User: What is the target, and where does the binder sit?

Expert: It is a hemerythrin-like domain-containing protein from Pseudomonadota. The site combines a glycine-rich loop with neighbouring helices that present methionines, prolines and several charged side chains.

User: Here is the target sequence: MTVISDFMQQDHVDIDAIAERATAAAAAGDATTMVREGAEFLKRLQRHIDQEEQLLFPAFEERTGMREGGPSVQMKMEHDDMRPILEQMHAAVAAKDAAGYQKASKALFDILVPHNQKEEQMMYPMLDDTMGADAGALLADVKALGA

And the starting 92-residue minibinder: SVKEAWEKFMRRFDELLKDFIRDLRKKAKDEEAERFIRAARGILFDLFFAIYFIVKNEIRTEEDAEEFLDEAEEELREMIEELREEFEKARQ

Predicted starting complex, target first:
């Protein structure tokens, strides 16, 4: 069963496409597009993280009992590492600062790329395996969050 | 089943990691200790995820999973001891 993996991996793809447009706009000096796409990227990424931290990771922790020593805690810690960089990106969008946006985006993706790979290859498949027959119901709740 | 062997290993990993972190926190409660613990946790989870990847993609029988995971636990315990030694060295 791969219902959680399929959805969350596709969401990574969709979010990355937005990020690419924002970065391309910043490089082209198109501040209007950078602000629009950058703001959309930050919004979609926050929704994605909220889906994980409010629904997916708590469900994993409840089902496995691994609340302090589990992989979900490690993934949450990596989200915490991103937060100062995300704040820098929000500030760059608000200021229409293309150079600041590009610098912070590079710093973010240095963390986000390996983080997303661990989720796609390990954490999401582990969630599908752990939830079993309940994975579909959990995914429905995930989709409803922030819809 | 392979799934049951993996779930047993997860519980063992959870216990080992919690004990390890608790032990280090008894020895020191400063920012340097917490930065070390954070880094050590990352190293141990890189190992944990690598073990999961192998079990998920390369192991087909419960017997092979139990044998592999027993060896993986021994490697995990050795890594924990190495990290404990590094913690002590860093504080001298």
């Amino acid at each position: 069963m791969t219902v959680i993996s399929d959805f969350m991996q596709q969401d990574h793809v969709d979010i990355d496409a937005i990020a690419e447009r924002a970065t391309a706009a910043a490089a082209a000096g198109d501040a209007t597009t950078m602000v629009r796409e950058g703001a959309e990227f930050l919004k979609r990424l926050q929704r994605h993280i909220d889906q994980e931290e409010q629904l997916l990771f708590p469900a994993f922790e409840e089902r496995t009992g691994m609340r302090e020593g589990g992989p979900s805690v490690q993934m949450k810690m990596e989200h915490d590492d991103m937060r100062p960089i995300l704040e820098q990106m929000h500030a760059a969008v608000a200021a229409k600062d293309a150079a600041g946006y590009q610098k912070a985006s590079k710093a973010l993706f240095d963390i986000l790329v390996p983080h997303n790979q661990k989720e796609e290859q390990m954490m999401y498949p582990m969630l599908d395996d752990t939830m079993g027959a309940d994975a579909g119901a959990l995914l429905a709740d995930v989709k409803a969050l922030g819809a | 089943s392979v799934k049951e062997a993996w779930e047993k290993f997860m519980r063992r990993f959870d216990e080992l990691l919690k004990d390890f972190i608790r032990d280090l926190r008894k020895k020191a409660k400063d920012e340097e200790a917490e930065r070390f613990i954070r880094a050590a946790r990352g190293i141990l989870f890189d190992l944990f995820f690598a073990i999961y990847f192998i079990v998920k993609n390369e192991i087909r029988t419960e017997e092979d999973a139990e044998e592999f995971l027993d060896e993986a636990e021994e490697e995990l315990r050795e890594m924990i001891e190495e990290l404990r030694e590094e913690f002590e060295k860093a504080r001298q």

How do they meet?

Expert: All structures and binding effects here are computed predictions, not measurements. Binder helix 1 lies along the target loop, Gly65 to Gly70. Binder helix 2 covers target Pro71, Met122 and Met126, with salt bridges to Asp81 and Asp129 on either side. Each round modifies the best design so far, called the template.

User: In helix 2, Phe45 rests against target Gly70, Pro71 and Gln74. Is p.Phe45Tyr an upgrade?

Expert: No, a predicted downgrade. Tyrosine keeps those contacts and hydrogen-bonds to the backbone of target Gly69 and Gly70. Those bonds may not repay the cost of stripping water from its hydroxyl.

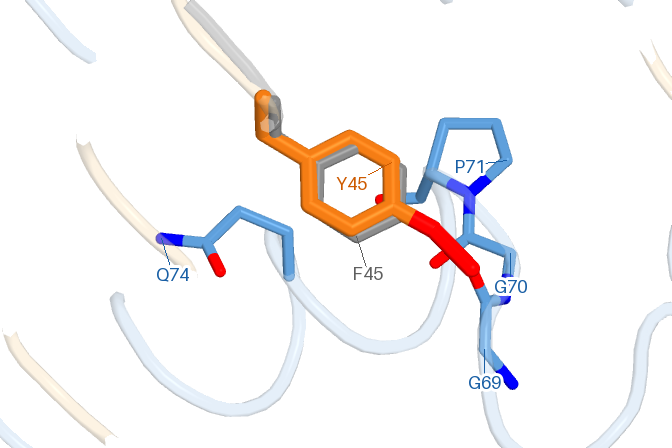
The p.Phe45Tyr replacement, old side chain gray and new orange, with target Gly69, Gly70, Pro71 and Gln74 in blue. Here and below, any dashes link polar atoms that lie close in one sampled model; the text follows the consensus of the predictions, so the two can differ.

User: Also in helix 2, Phe49 contacts target Pro71, Met75, Lys118, Met122 and Met126, while Asp46 grazes Lys118 and Phe53 grazes Gln121 and Met122. What's the binding outcome of p.Asp46Gln, p.Phe49Leu and p.Phe53Gln?

Expert: No meaningful shift is predicted, so the template stays. Leu49 retains only target Met122, while Gln53 bonds to the backbone of target Gln121. Gains may offset losses, or the ring at 49 may be dispensable.

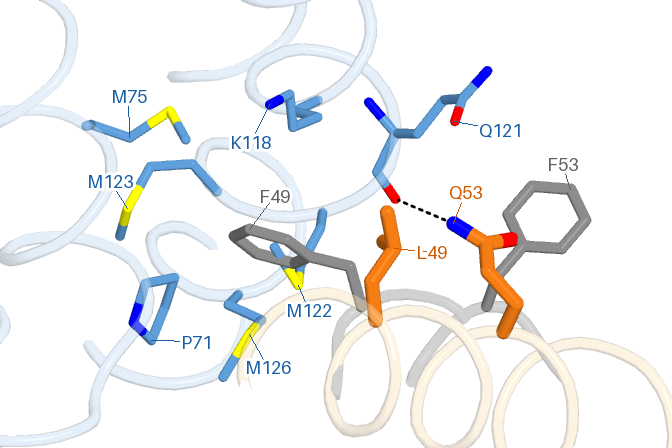
Replacements p.Phe49Leu and p.Phe53Gln near target Pro71, Gln121 and Met122.

User: Asp14, in helix 1, touches target Met66 and bonds to the Gly69 backbone. How would p.Asp14Gln change engagement with the target?

Expert: It leaves predicted engagement about unchanged. Glutamine lies against target Met66 and Gly69 and bonds to the Arg67 backbone, apparently trading one loop hydrogen bond for a comparable one.

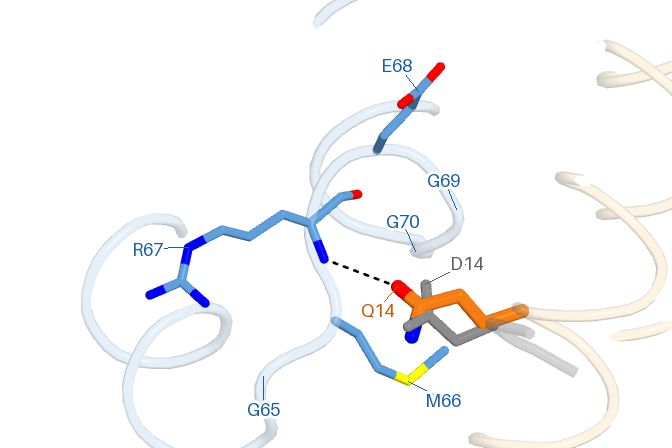
Replacement p.Asp14Gln beside target Met66, Arg67 and Gly69.

User: In helix 2, Phe48 contacts target Pro71 and Met126. Tyr52 covers target Met122, Pro125 and Met126, bonding to Asp129 and the Met126 backbone. Any binding benefit from p.Phe48Tyr and p.Tyr52Val, with p.Asp14Tyr at the loop?

Expert: None, the set is a predicted liability. Tyr14 bonds to the target loop and Tyr48 shifts to target Met122, but Val52 has no lasting contact. Losing Tyr52's reach is a plausible cause, though this round does not isolate it.

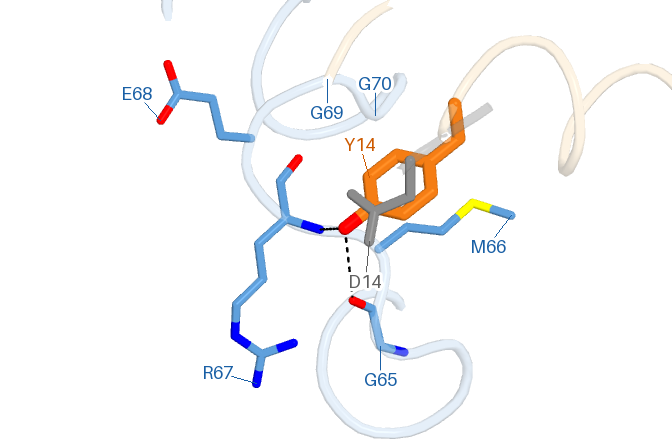
Replacement p.Asp14Tyr along target Gly65 to Gly70.

User: Back at the loop-binding Asp14 and two rings on target Pro71, is combining p.Asp14His, p.Phe45Leu and p.Phe48Leu an upgrade?

Expert: No, a large predicted downgrade. His14 keeps target Met66 but loses the loop hydrogen bond, Leu45 keeps the ring's partners, and Leu48 disengages. Shrinking both rings together may leave the central interface underfilled.

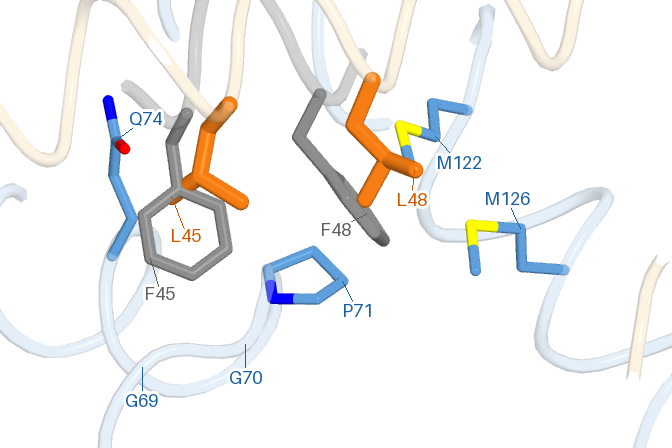
Replacements p.Phe45Leu and p.Phe48Leu around target Pro71, Gln74 and Met126.

User: Binder Phe45, Phe48 and Phe49 all meet target Pro71. What's the binding outcome of p.Phe45Tyr, p.Phe48Ala and p.Phe49Tyr?

Expert: A predicted reduction. Of these, only Tyr45 still reaches that proline. Ala48 falls out of contact, Tyr49 keeps target Lys118 and Met122, and binder Tyr52 loses its hydrogen bonds. Tyr45 is unfavorable alone, so it may contribute here.

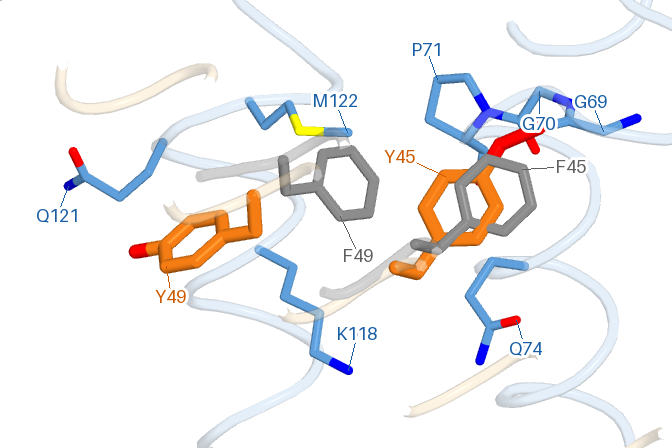
Replacements p.Phe45Tyr and p.Phe49Tyr with target Pro71, Lys118 and Met122.

User: How would p.Asp14Pro change engagement, given the aspartate's bond to target Gly69?

Expert: Modelled engagement stays about level. Proline rests on target Met66 and Gly69 without that bond, and binder Asp46 pairs with target Lys118. Proline often strains helices, so this position seems forgiving.

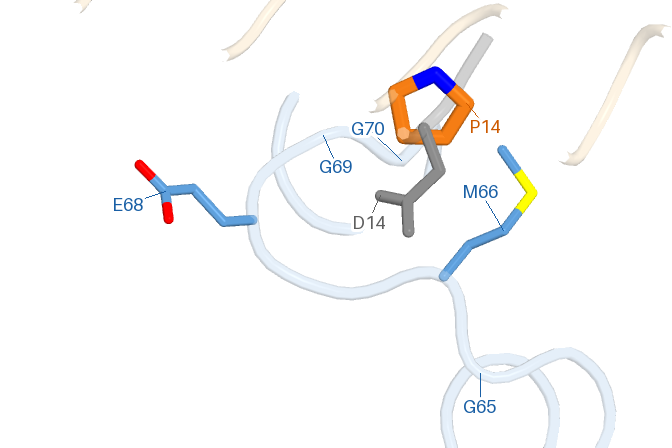
Replacement p.Asp14Pro next to target Met66 and Gly69.

User: Arg41, in helix 2, touches target Met77 and bonds to the Glu68 backbone. Ala5, in helix 1, has no stable target partner. Any benefit from p.Ala5Val, p.Asp14Ser and p.Arg41Tyr?

Expert: No predicted benefit, no harm. Val5 stays uninvolved and Ser14 keeps only target Met66. Tyr41 bonds to the target loop and spreads over Val73, Gln74 and Met77, while binder Arg22 and Arg25 pair with target Glu68, perhaps compensating for the lost arginine.

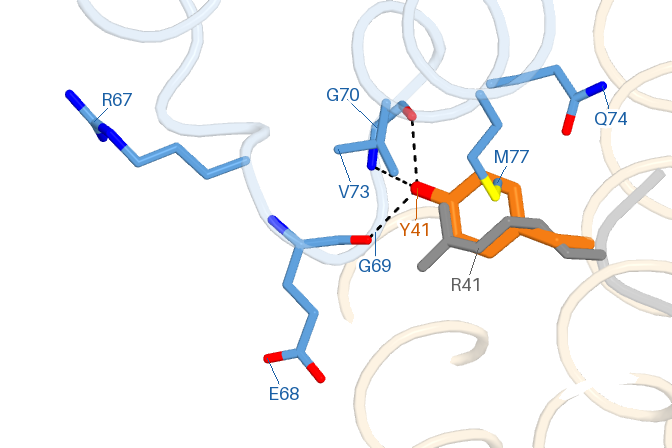
Replacement p.Arg41Tyr among target Glu68, Val73, Gln74 and Met77.

User: In helix 2, Arg38 contacts target Met77 and pairs with Asp81, while Lys56 contacts target Pro125 and pairs with Asp129. Is combining p.Arg38Val, p.Arg41Phe and p.Lys56Ile an upgrade?

Expert: No, a large predicted downgrade. The binder cannot be placed reliably, so its new contacts are unknown. Removing three positive charges facing an acidic rim probably matters, but their shares cannot be separated.

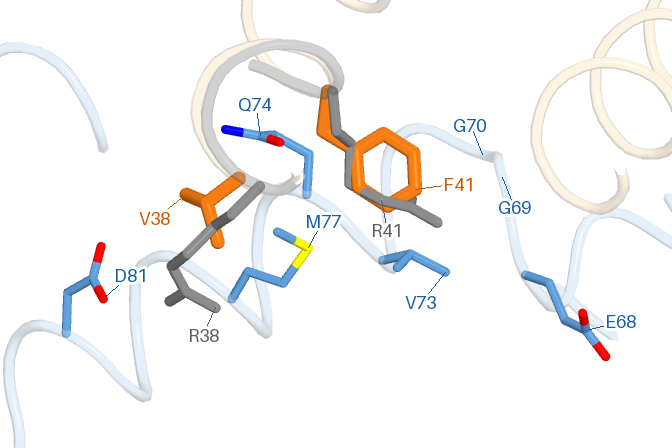
Replacements p.Arg41Phe and p.Arg38Val with target Glu68, Met77 and Asp81.

User: What's the binding outcome of p.Phe48Ile, replacing the ring on target Pro71 and Met126?

Expert: A predicted improvement, and this becomes the template. Ile48 only brushes target Met122, but binder Trp6 now reaches Met122 and Met126, and binder Lys3 meets target Asp129. The smaller, branched side chain may let the helices settle differently, since neighbouring contacts shift too.

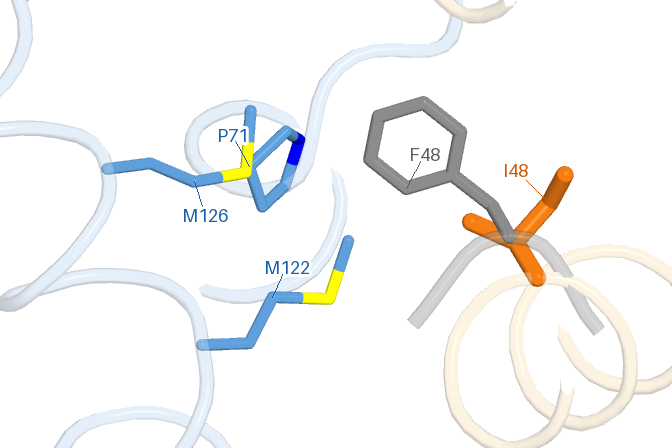
Replacement p.Phe48Ile near target Pro71, Met122 and Met126.

User: In this template, Arg41 has a salt bridge to target Glu68, besides its backbone bond and Met77 contact. How would p.Arg41Tyr alone change engagement?

Expert: It greatly weakens predicted engagement. Tyrosine bonds to the backbone of target Gly69 and Gly70 and touches Gln74 and Met77. However, binder positions 14, 17 and 41 all lose contacts with target Glu68, which likely accounts for the cost.

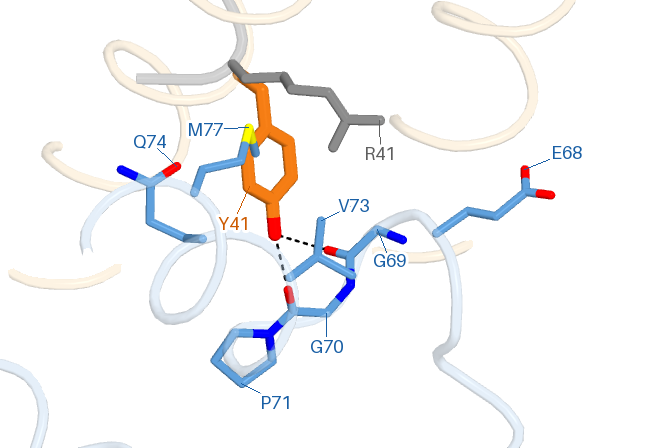
Replacement p.Arg41Tyr beside target Glu68, Gly69, Gly70 and Met77.

User: Met10, in helix 1, leans on target Met66. Binder Ala50 in helix 2 and Glu75 in helix 3 lack lasting target contacts. Any benefit from p.Met10Ile, p.Ala50Leu and p.Glu75Ile?

Expert: None, they are a predicted liability. Ile10 still meets target Met66 and the other two remain off the interface. Binder Asp14 and Leu17 slide from target Glu68 to Gly69, but the contacts offer no clear explanation.

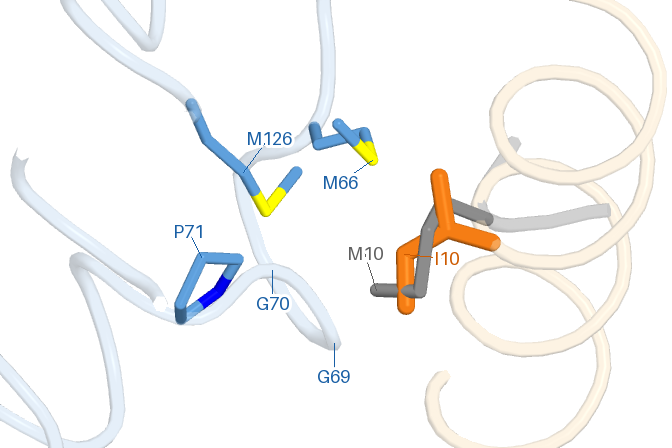
Replacement p.Met10Ile with target Met66, Pro71 and Met126.

User: Ile21, in helix 1, shares target Glu68 with Arg41, and Phe49 now contacts target Lys118, Gln121 and Met122. Is combining p.Ile21His, p.Arg41His and p.Phe49Asp an upgrade?

Expert: No, a steep predicted downgrade. Both histidines hydrogen-bond to target Glu68, and Asp49 to target Gln121. Losing Arg41's salt bridge and placing a charge against target Met122 could outweigh those bonds.

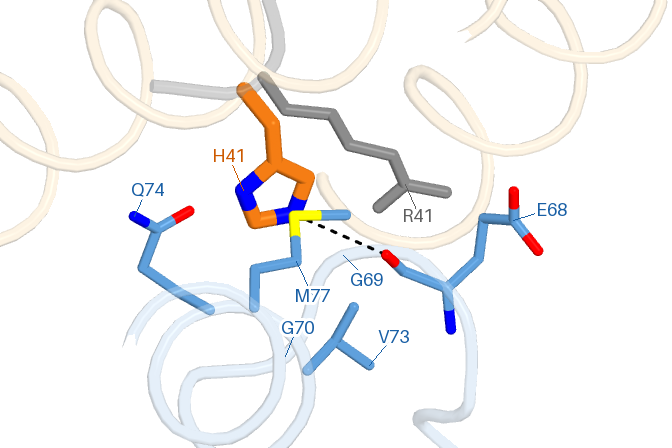
Replacement p.Arg41His among target Glu68, Val73, Gln74 and Met77.

User: Phe45 now nestles among target Pro71, Gln74, Met75, Lys118 and Met122. What's the binding outcome of p.Phe45Trp?

Expert: A large predicted reduction. Tryptophan gains target Gly70 but loses Met75 and Lys118, and binder Asp14 lets go of target Glu68. The larger ring probably cannot sit in the same hollow.

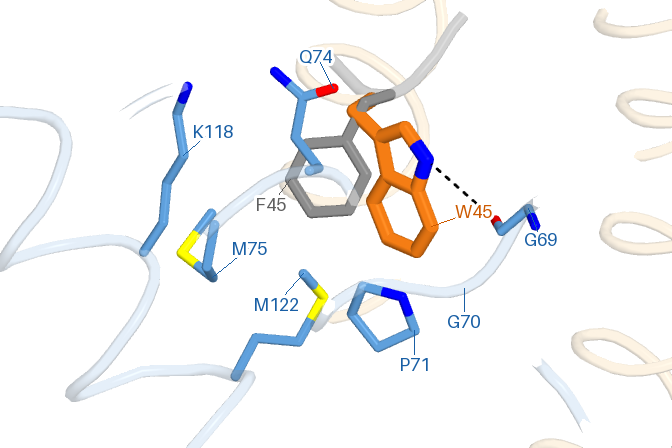
Replacement p.Phe45Trp with target Pro71, Gln74, Met75 and Met122.

User: Arg11, in helix 1, touches target Thr64 and bonds to its backbone. Any benefit from p.Arg11Lys, with p.Met10Glu at target Met66 and p.Arg41Leu at target Glu68?

Expert: None, this is a severe predicted liability. Lys11 disengages, Glu10 stays on target Met66, and Leu41 keeps only target Met77. Lost polar contacts and a charge against methionine may both hurt.

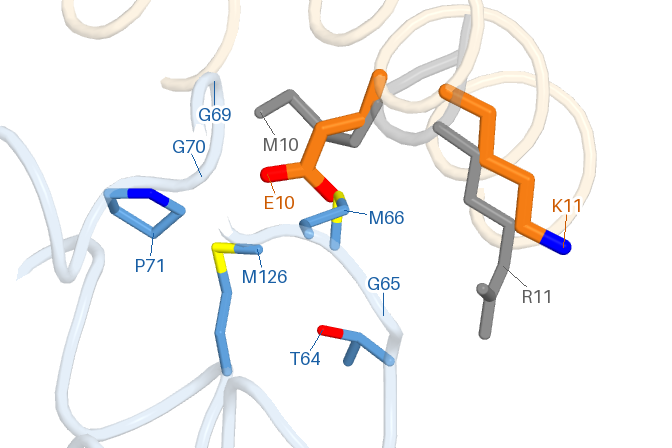
Replacements p.Met10Glu and p.Arg11Lys near target Thr64 and Met66.

User: How would p.Phe45Ile change engagement in the hollow between target Pro71 and Met122?

Expert: It weakens modelled engagement. Isoleucine holds target Pro71 and Gln74 but misses Met75, Lys118 and Met122. Being hydrophobic seems insufficient without the phenyl ring's length and shape.

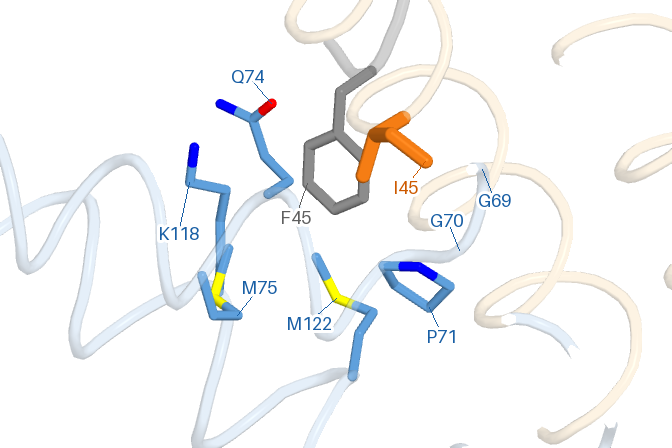
Replacement p.Phe45Ile with target Pro71, Gln74, Met75 and Lys118.

User: Leu17, in helix 1, and Arg41 both contact target Glu68, while Phe49 lies on target Lys118, Gln121 and Met122. Is combining p.Leu17Val, p.Arg41Tyr and p.Phe49Gln an upgrade?

Expert: Yes, a predicted upgrade, and all three enter the template. Val17 meets target Gly69, and Gln49 keeps target Met122. Tyr41 covers target Val73 and Met77 and bonds to the Glu68 backbone, while binder Arg22 supplies a salt bridge to Glu68. Since Tyr41 alone fares much worse, its companions may allow it to fit without giving up that glutamate.

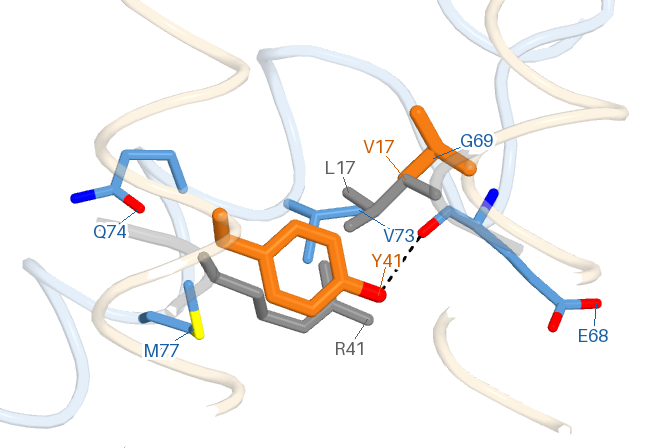
Replacements p.Arg41Tyr and p.Leu17Val beside target Glu68, Gly69, Val73 and Met77.

User: Gln49 touches only target Met122. What's the binding outcome of p.Gln49Ala?

Expert: No meaningful predicted shift, so Gln49 stays. Alanine keeps the same contact, suggesting that the amide contributes little.

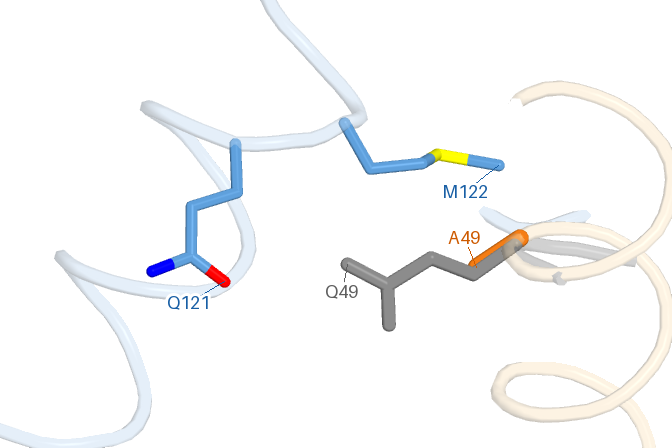
Replacement p.Gln49Ala next to target Gln121 and Met122.

User: Which design comes out best overall?

Expert: The one carrying p.Leu17Val, p.Arg41Tyr, p.Phe48Ile and p.Phe49Gln, which is predicted to bind far better than the start: SVKEAWEKFMRRFDELVKDFIRDLRKKAKDEEAERFIRAAYGILFDLIQAIYFIVKNEIRTEEDAEEFLDEAEEELREMIEELREEFEKARQ

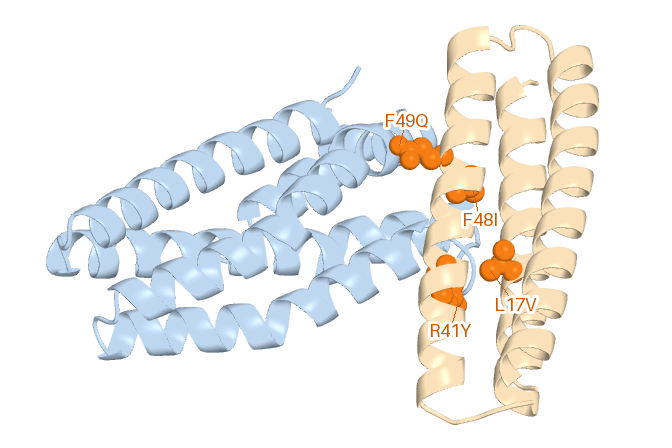
The whole final complex, target pale blue and binder pale orange, with side chains that differ from the start as orange spheres.

User: What does this target want from a binder?

Expert: The predictions favor phenylalanine at binder position 45, between target Pro71, Met75 and Met122, over tyrosine, tryptophan or isoleucine. Beside it they prefer isoleucine to phenylalanine at 48, where it ends up against target Met66 and Met122. Position 49 can be small, and position 14 tolerates several side chains in the starting design.

Around that hydrophobic centre, they favor partners for the target's acids: binder Arg38 for Asp81, binder Tyr52 and Lys56 for Asp129, and an arginine for Glu68. Support for the first three comes only from contacts and combined replacements. Tyrosine at 41 is favored alongside Val17 and Gln49, with binder Arg22 taking over the salt bridge.

The predictions discourage stripping those positive charges and, more tentatively, putting acids at binder positions 10 or 49 against the target's methionines. Extra hydrogen bonds alone do not ensure better predicted binding.